The target is a bacterial muconolactone isomerase domain-containing protein.

Target sequence: MLVMGIFKLRKPAGMSDKEFYTVWQKESEAAMEAVRQGAIKAVWKAAGNPWVIAVIDVGSGDDIDHALQGLPIWRMGYQQMVESIEWIPLRPYENWAEDLKRLAAEAA

Starting minibinder sequence: SERELLRRFVEVGYRKIADPESEELAEELVELIFAIHEAAGGGVSARLTELLRQAMHYFLAEGAYDPEEAREVIRQLEELAQ

Modelled complex:
């Protein structure tokens, strides 16, 4: 199952910009390697916001927590840089299109 | 190994305290922190993780830091490297 994660980052009180961006830089290197290896399907930086958007293929909620625990931000103890994560499960749009045929027919 | 990388970190850490303007030593220390965590594969203790975070904080501070506080962090890391 594909899930989209929206990681909203915020610099913690007392952390310098240098430290904040240095940790994020190392996280970005790991994320790009994970995309190359197929462990992450895709990753984007939200333009104008300190957010990272990633799509991963998981078998369960356990896979989500295990993926987080493997991230440099988590392993290095910088979880406080992540203010929140929104997880959005995704469906193939063609599957929704099939549902719409049935729903439109039933509404008549 | 994780232990060898930690010993190198301690060595470079003492050099950085003695040469606080060195950007090259700061970059090496950052790379060593990431290498330690990668070599351990998630097996780094909470104490080691916290000490490495404190070291990164001091060595990447935008202003002056107390060199005695940085030296104490490195001393505790040296103890763990034994």
């Amino acid at each position: 199952m594909l899930v989209m994660g929206i990681f909203k980052l915020r610099k913690p009180a007392g952390m310098s910009d240098k430290e904040f961006y240095t940790v994020w830089q190392k996280e970005s290197e790991a994320a790009m390697e994970a995309v190359r290896q197929g462990a992450i399907k895709a990753v984007w930086k939200a333009a104008g916001n300190p957010w990272v958007i990633a799509v991963i293929d998981v078998g369960s909620g356990d896979d989500i927590d295990h993926a987080l625990q493997g991230l440099p931000i988590w392993r290095m103890g910088y979880q406080q840089m992540v203010e929140s994560i929104e997880w959005i499960p995704l469906r193939p749009y063609e599957n929704w299109a099939e549902d719409l045929k049935r729903l439109a027919a039933e509404a008549a | 190994s994780e232990r060898e990388l930690l010993r190198r970190f301690v060595e470079v850490g003492y050099r950085k305290i003695a040469d606080p303007e060195s950007e090259e030593l700061a970059e090496e220390l950052v790379e060593l922190i990431f290498a330690i965590h990668e070599a351990a594969g998630g097996g780094v203790s909470a104490r080691l993780t916290e000490l490495l975070r404190q070291a990164m904080h001091y060595f990447l501070a935008e202003g002056a830091y107390d060199p005695e506080e940085a030296r104490e962090v490195i001393r505790q890391l040296e103890e763990l490297a034994q």

All structures here are computed, and every effect on binding is a prediction rather than a measurement.

## Candidate 1

Q: The starting binder, our first baseline, receives H37->Y and L60->H. H37, in helix 2, touches target M76 and hydrogen-bonds to the R75 backbone. L60, in helix 3, lies against target K18, E19 and T22, its backbone hydrogen-bonding to S16. Is the association predicted to weaken or strengthen?

A: To weaken greatly, so the baseline stays. No reliable bound arrangement emerges. A polar ring may fit poorly where leucine sits, but either substitution could be responsible.

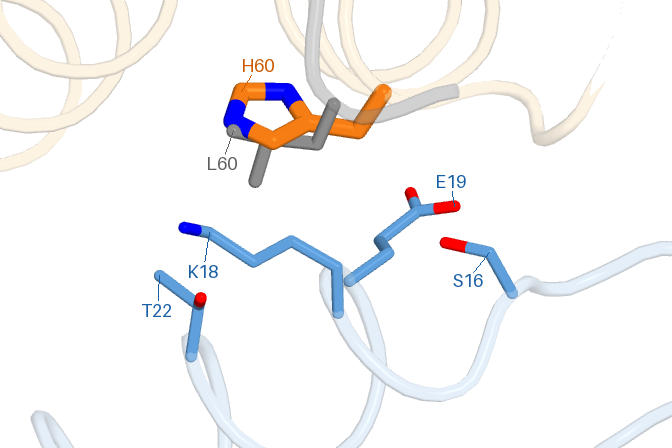
L60->H near target S16, K18, E19 and T22, with the old side chain gray, the new one orange and target residues blue. Only one of the repeated predictions is pictured each time, with dashes for its possible hydrogen bonds; the description keeps to bonds found in a majority of the models.

## Candidate 2

Q: H37->L and R53->M come with the loop substitutions G41->D and G42->E. Both glycines graze target R75, while R53, in helix 3, touches target G77 and Y78 and hydrogen-bonds to the G77 backbone. Is this variant worth pursuing for binding?

A: No, it is predicted to bind far worse. L37 still reaches target R75 and M76, but M53 keeps only Y78, and neither new acid finds a steady partner. Replacing flexible glycines may also strain the loop.

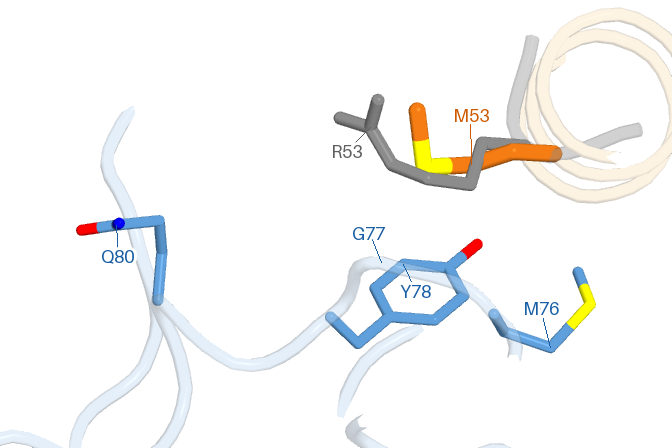
R53->M beside target M76, G77, Y78 and Q80.

## Candidate 3

Q: The substitutions are A26->E in helix 2 and M56->L in helix 3. A26 has no steady contact, and M56 rests against target E19 and Y78. Would this variant lose its grip?

A: No, its predicted grip tightens, and it becomes the baseline. E26 forms a salt bridge with target K18, and L56 retains Y78, although binder R53 slips off G77. The new charge pair plausibly outweighs the lost packing, but the substitutions are not tested separately.

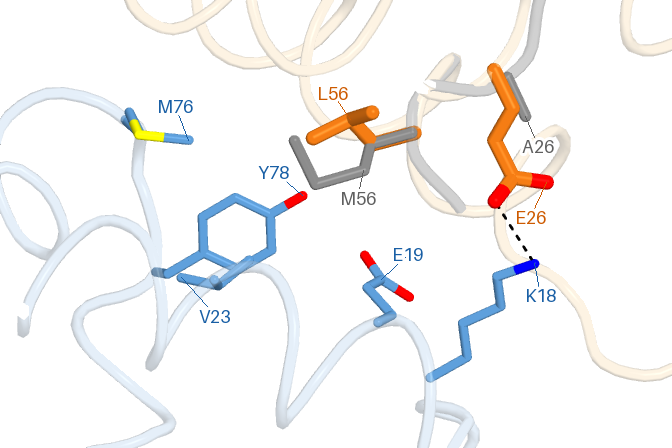
M56->L and A26->E with target K18, E19, V23, M76 and Y78.

## Candidate 4

Q: This candidate combines E26->D, F34->Y, L56->F and L60->Q. E26 pairs with target K18, F34 in helix 2 touches target K26 and P72, L56 touches Y78, and L60 covers K18, E19 and T22. Does the modelled association weaken or strengthen?

A: It weakens sharply, and the baseline stands. With no trustworthy complex to inspect, the cause is open. Crowding at position 56 and added polarity at 60 are both possible.

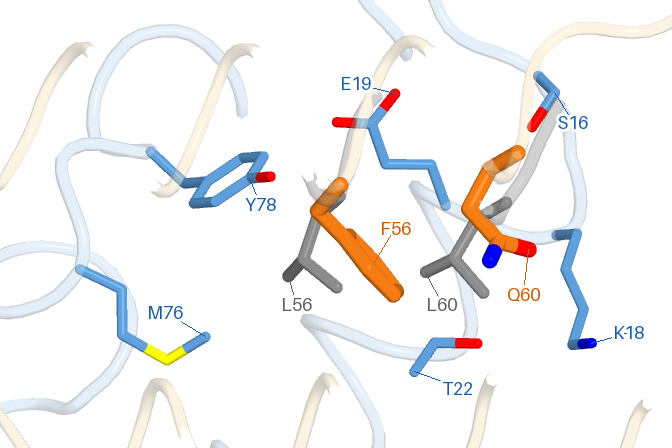
L60->Q and L56->F with target S16, K18, E19, T22, M76 and Y78.

## Candidate 5

Q: G42->L replaces a glycine that brushes target R75, and R53->D replaces an arginine lying against target Y78. Is the pair worth pursuing?

A: No, predicted binding is much worse, and the binder cannot be placed reliably. Aspartate lacks the long chain that arginine lays against the tyrosine, and leucine may restrict the loop.

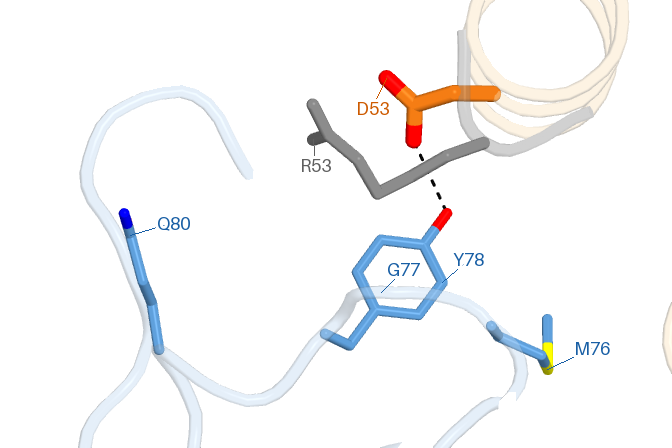
R53->D near target M76, G77, Y78 and Q80.

## Candidate 6

Q: E26->S alters the partner of target K18. H37->Y alters a residue that touches target R75 and M76 and hydrogen-bonds to the R75 backbone. Would the binder lose its grip?

A: Yes, its grip is expected to loosen, so the baseline is kept. S26 has no steady contact. Y37 touches both target residues without the hydrogen bond, although binder G41 gains one to R75. Losing the salt bridge is a likely contributor.

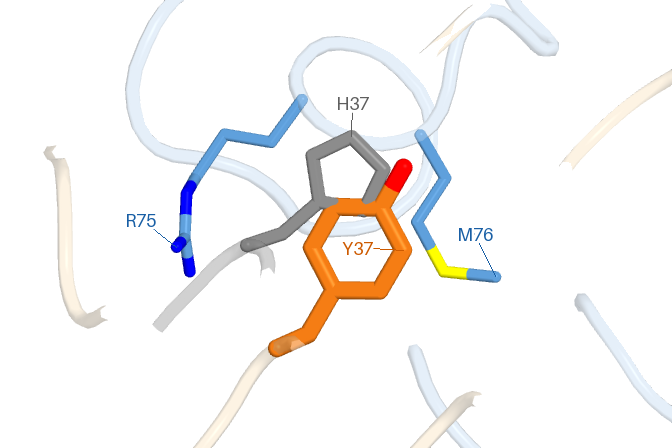
H37->Y beside target R75 and M76.

## Candidate 7

Q: Here the substitutions are E26->Q, at the salt bridge to target K18, and L60->A, at the contact with target S16, K18, E19 and T22. Is the association predicted to weaken or strengthen?

A: To weaken, leaving the baseline in place. Q26 touches K18 without a charge, and A60 loses T22 and the S16 hydrogen bond. Binder E23 picks up a salt bridge to K18 and R53 regains G77, but these apparently do not compensate.

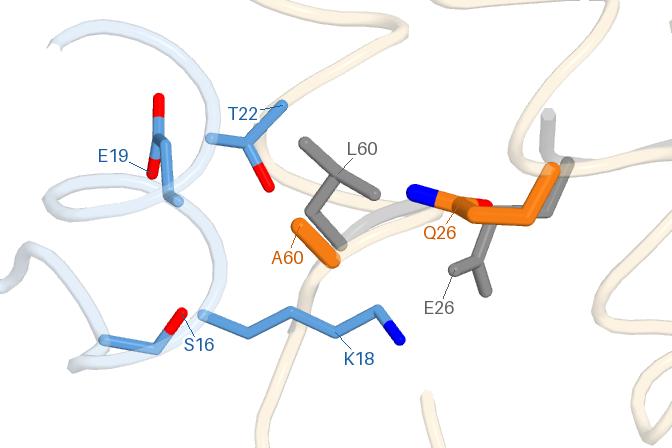
L60->A and E26->Q with target S16, K18, E19 and T22.

## Candidate 8

Q: E26->D, F34->M, T49->N and L56->Y arrive together. E26 pairs with target K18, F34 meets target K26 and P72, T49 in helix 3 touches M76, and L56 touches Y78. Is this combination worth pursuing?

A: No, computed binding falls steeply, with no dependable docking. Losing a ring at 34 or adding one at 56 could upset the fit, but nothing singles out a cause.

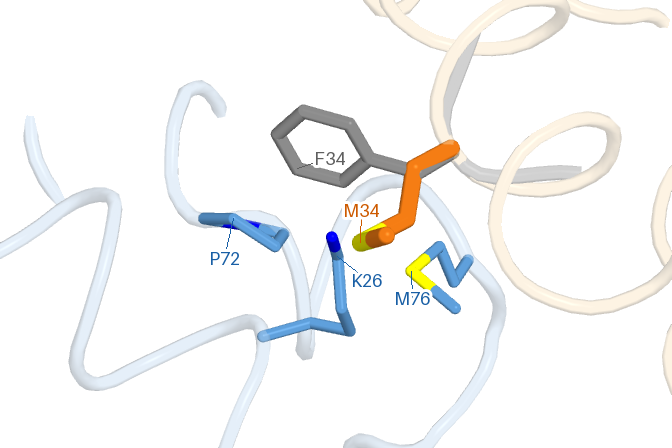
F34->M laid onto the baseline's pose, with target K26, P72 and M76.

## Candidate 9

Q: G42->S changes the loop next to target R75. H57->F changes a helix 3 residue that hydrogen-bonds to target E19. Would this variant lose its grip?

A: Yes, the predicted grip loosens greatly, and the variant is dropped. S42 has no steady partner, F57 only skims target G14 and E19, and binder L60 loses its bond to S16. Phenylalanine cannot donate histidine's hydrogen bond, which may unsettle this end of the interface despite gains around target M76 and G77.

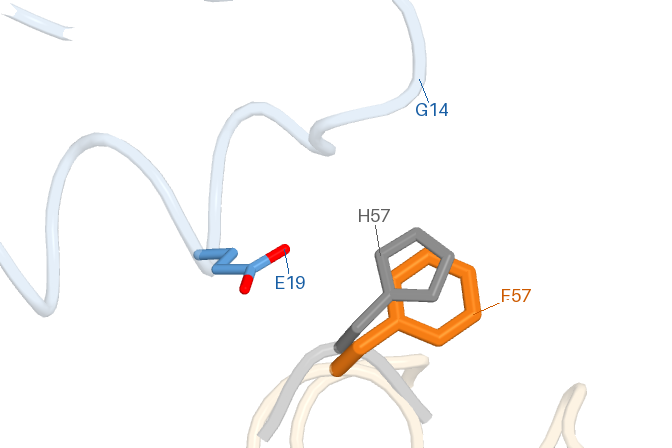
H57->F near target G14 and E19.

## Candidate 10

Q: The substitutions are H37->W, G42->E, R53->L and H57->V. H37 contacts target R75 and M76, G42 grazes R75, R53 touches Y78, and H57 bonds to E19. Does the modelled association weaken or strengthen?

A: It weakens severely, so nothing carries forward. No convincing complex forms. Valine cannot hydrogen-bond to E19 through its side chain, and tryptophan may be too bulky, though neither explanation is isolated.

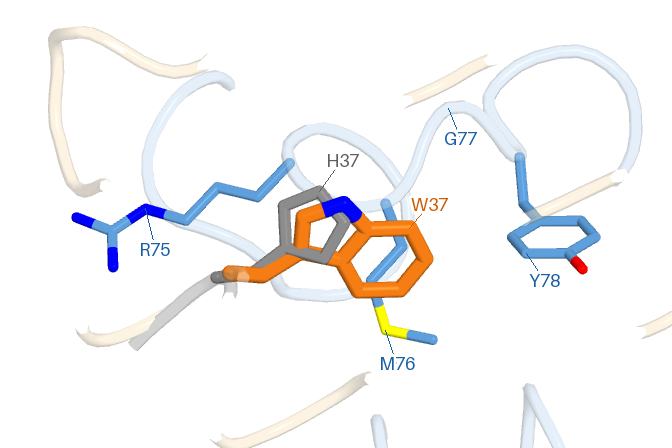
H37->W laid onto the baseline's pose, with target R75, M76, G77 and Y78.

## Candidate 11

Q: L56->F and H57->N change neighbors in helix 3, which respectively touch target Y78 and hydrogen-bond to target E19. Are they worth pursuing?

A: No, binding is predicted to be far worse, and the binder's position is uncertain. Asparagine can donate a hydrogen bond but may fall short. An aromatic ring at 56 again accompanies a large loss, hinting at limited room.

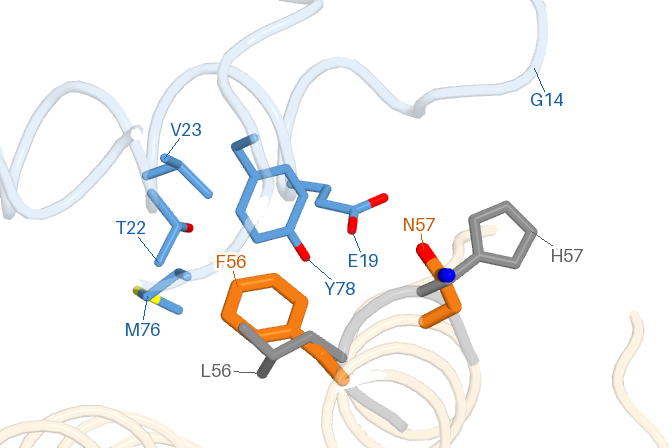
L56->F and H57->N with target G14, E19, T22, V23, M76 and Y78.

## Candidate 12

Q: E26->R replaces the acid paired with target K18, and F34->K replaces the ring against target K26 and P72. Would the binder lose its grip?

A: Yes, its expected grip loosens drastically, and the baseline holds. The model settles on no credible binding mode. Both substitutions put positive charge near a target lysine, so repulsion is a reasonable inference.

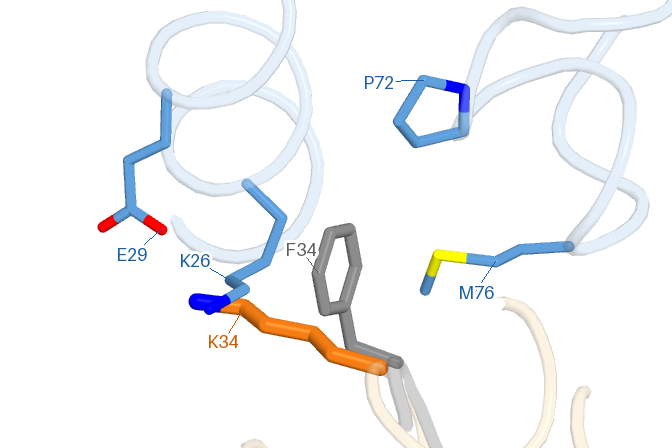
F34->K laid onto the baseline's pose, with target K26, E29, P72 and M76.

## Candidate 13

Q: I33->A shrinks a helix 2 residue that grazes target M76. E62->D shortens a loop residue that touches target S16 and lies near the similarly charged D17. Is the association predicted to weaken or strengthen?

A: To strengthen, giving a new baseline. D62 keeps S16 without the close approach to D17, and A33 still grazes M76. Binder F34 gains target V23 and M76, while L56 eases away from Y78. Less repulsion and a better seated ring could each help.

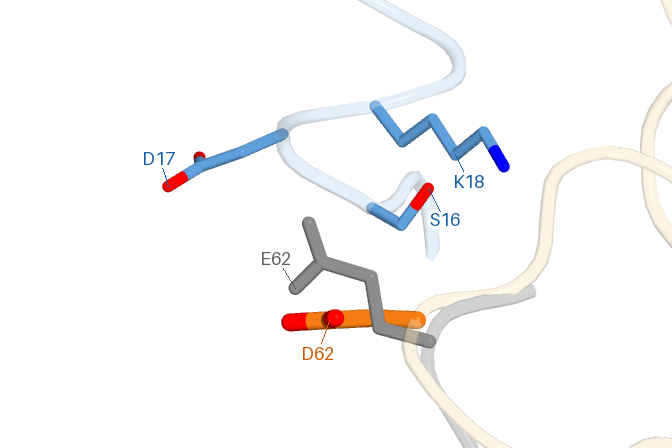
E62->D beside target S16, D17 and K18.

## Candidate 14

Q: E31->D, F34->Y and H37->D in helix 2 join V44->L in a loop. E31 pairs with target K26 but sits near target E29. F34 touches target V23, K26, P72 and M76, H37 touches M76 and bonds to the R75 backbone, and V44 has no steady contact. Is this set worth pursuing?

A: Yes, it is predicted to bind better, and all four substitutions enter the baseline. D37 forms a salt bridge with R75, and D31 keeps K26 while avoiding E29. Y34 holds the ring's contacts except V23, L44 stays unengaged, and binder H57 adds packing against E19. Better charge matching is a likely reason.

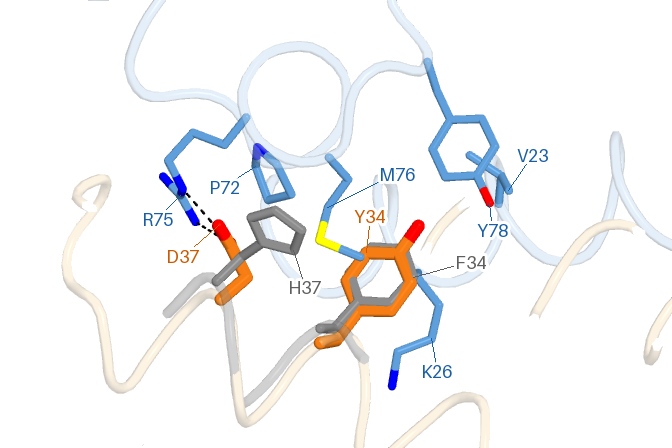
F34->Y and H37->D with target V23, K26, P72, R75, M76 and Y78.

## Candidate 15

Q: V30->L enlarges a helix 2 residue against target T22 and K26. L60->T changes the residue spanning target S16, K18, E19 and T22. Would this variant lose its grip?

A: Yes, the computed grip loosens greatly, so the baseline remains. L30 keeps only T22, and T60 only E19. Both sites seem sensitive to shape, with threonine probably too short to cover leucine's patch.

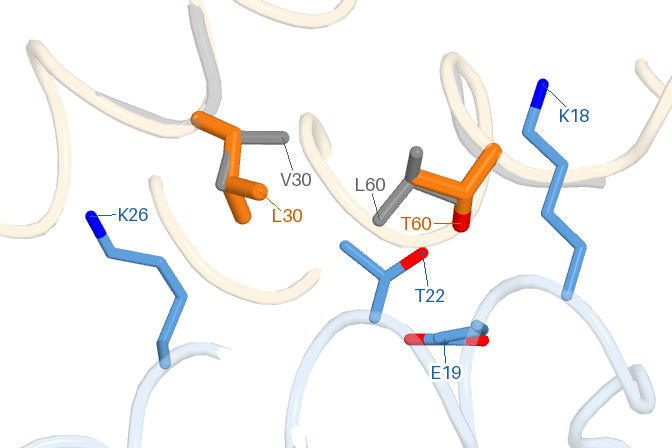
L60->T and V30->L with target K18, E19, T22 and K26.

## Candidate 16

Q: This candidate carries D31->R, D37->Y, T49->V and R53->N. D31 and D37 pair with target K26 and R75, T49 touches M76, and R53 touches Y78. Does the predicted association weaken or strengthen?

A: It weakens greatly, and the baseline is unchanged. R31 has no steady partner, while Y37 lies against target P72, R75 and M76. V49 keeps M76, and N53 keeps Y78 and bonds to the M76 backbone. These contacts apparently cannot replace the lost salt bridges.

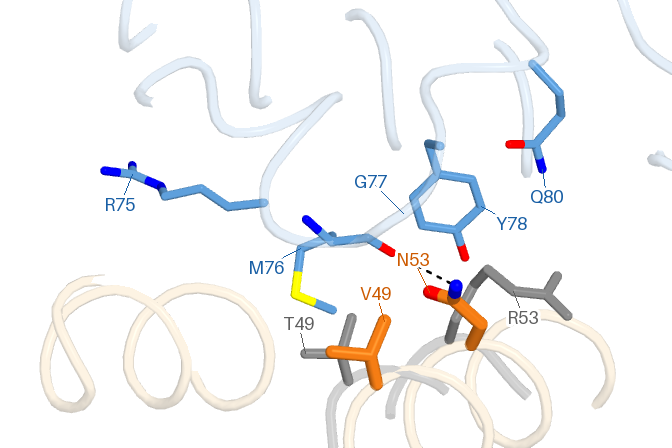
R53->N and T49->V with target R75, M76, G77, Y78 and Q80.

## Candidate 17

Q: Y34->F and D37->H restore the starting residues at these positions. Y34 touches target K26, P72 and M76, and D37 touches M76 and pairs with R75. Is the reversal worth pursuing?

A: No, modelled binding is worse, so Y34 and D37 stay. F34 makes the same contacts as tyrosine, whereas H37 keeps only M76, and binder H57 loses its packing against E19. The pair matters, probably through the R75 salt bridge, though the two are not separated.

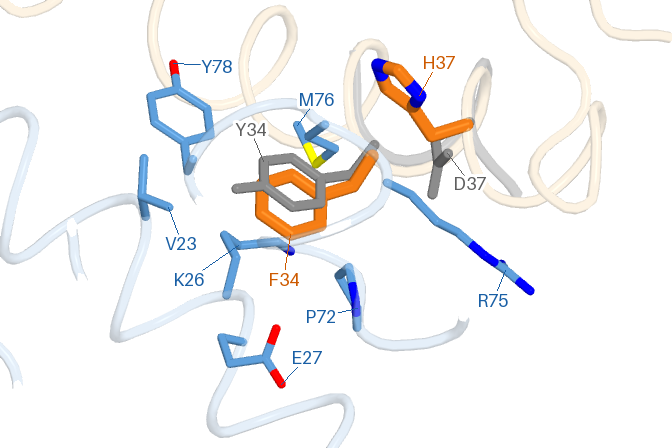
Y34->F and D37->H with target V23, K26, E27, P72, R75, M76 and Y78.

## Candidate 18

Q: V30->Q, Y34->I, T49->V and L56->F are combined. V30 touches target T22 and K26, Y34 touches K26, P72 and M76, T49 meets M76, and L56 skims E19 and Y78. Would the binder lose its grip?

A: Yes, its predicted grip loosens severely, and the baseline stays. No reliable complex is found. Losing the ring at 34 and adding one at 56 echoes candidate 8, but any of the substitutions could contribute.

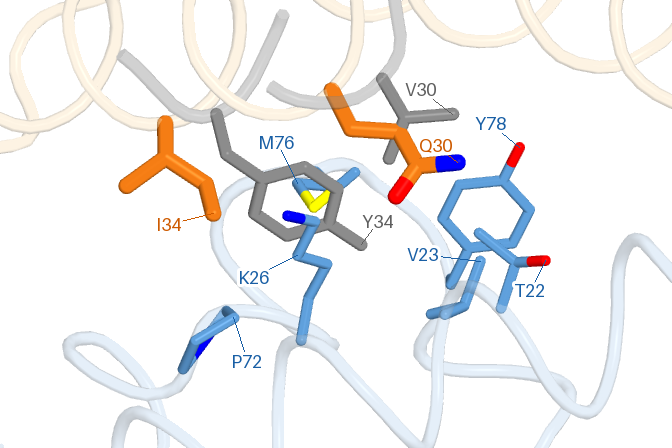
Y34->I and V30->Q with target T22, V23, K26, P72, M76 and Y78.

## What the predictions favor

The best design is candidate 14, which is predicted to bind far better than the start and has a confidently modelled interface. It carries A26->E, E31->D, I33->A, F34->Y, H37->D, V44->L, M56->L and E62->D.

Final sequence: SERELLRRFVEVGYRKIADPESEELEEELVDLAYAIDEAAGGGLSARLTELLRQALHYFLADGAYDPEEAREVIRQLEELAQ

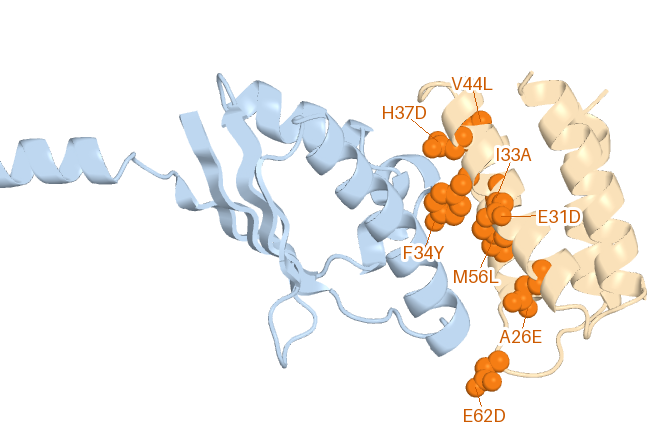
The final complex, with the target pale blue, the binder pale orange and side chains that differ from the start as orange spheres.

The predictions favor acids along binder helix 2 that meet the target's positive charges: E26 for K18, D31 for K26 and D37 for R75. At binder positions 31 and 62, the shorter aspartate appears to avoid target E29 and D17. Between the salt bridges, a compact V30 suits target T22 and K26, and an aromatic ring at 34 covers K26, P72 and M76.

On helix 3, they favor T49 against target M76, the long R53 against Y78, H57 hydrogen-bonding to E19, and L60 across K18, E19 and T22, with its backbone bonded to S16.

Because the substitutions come in groups, the warnings are inferences. The predictions disfavor positive charge facing the target's lysines, aromatic rings at binder position 56, smaller or polar replacements for L60, and replacing H57 or the loop glycine G42.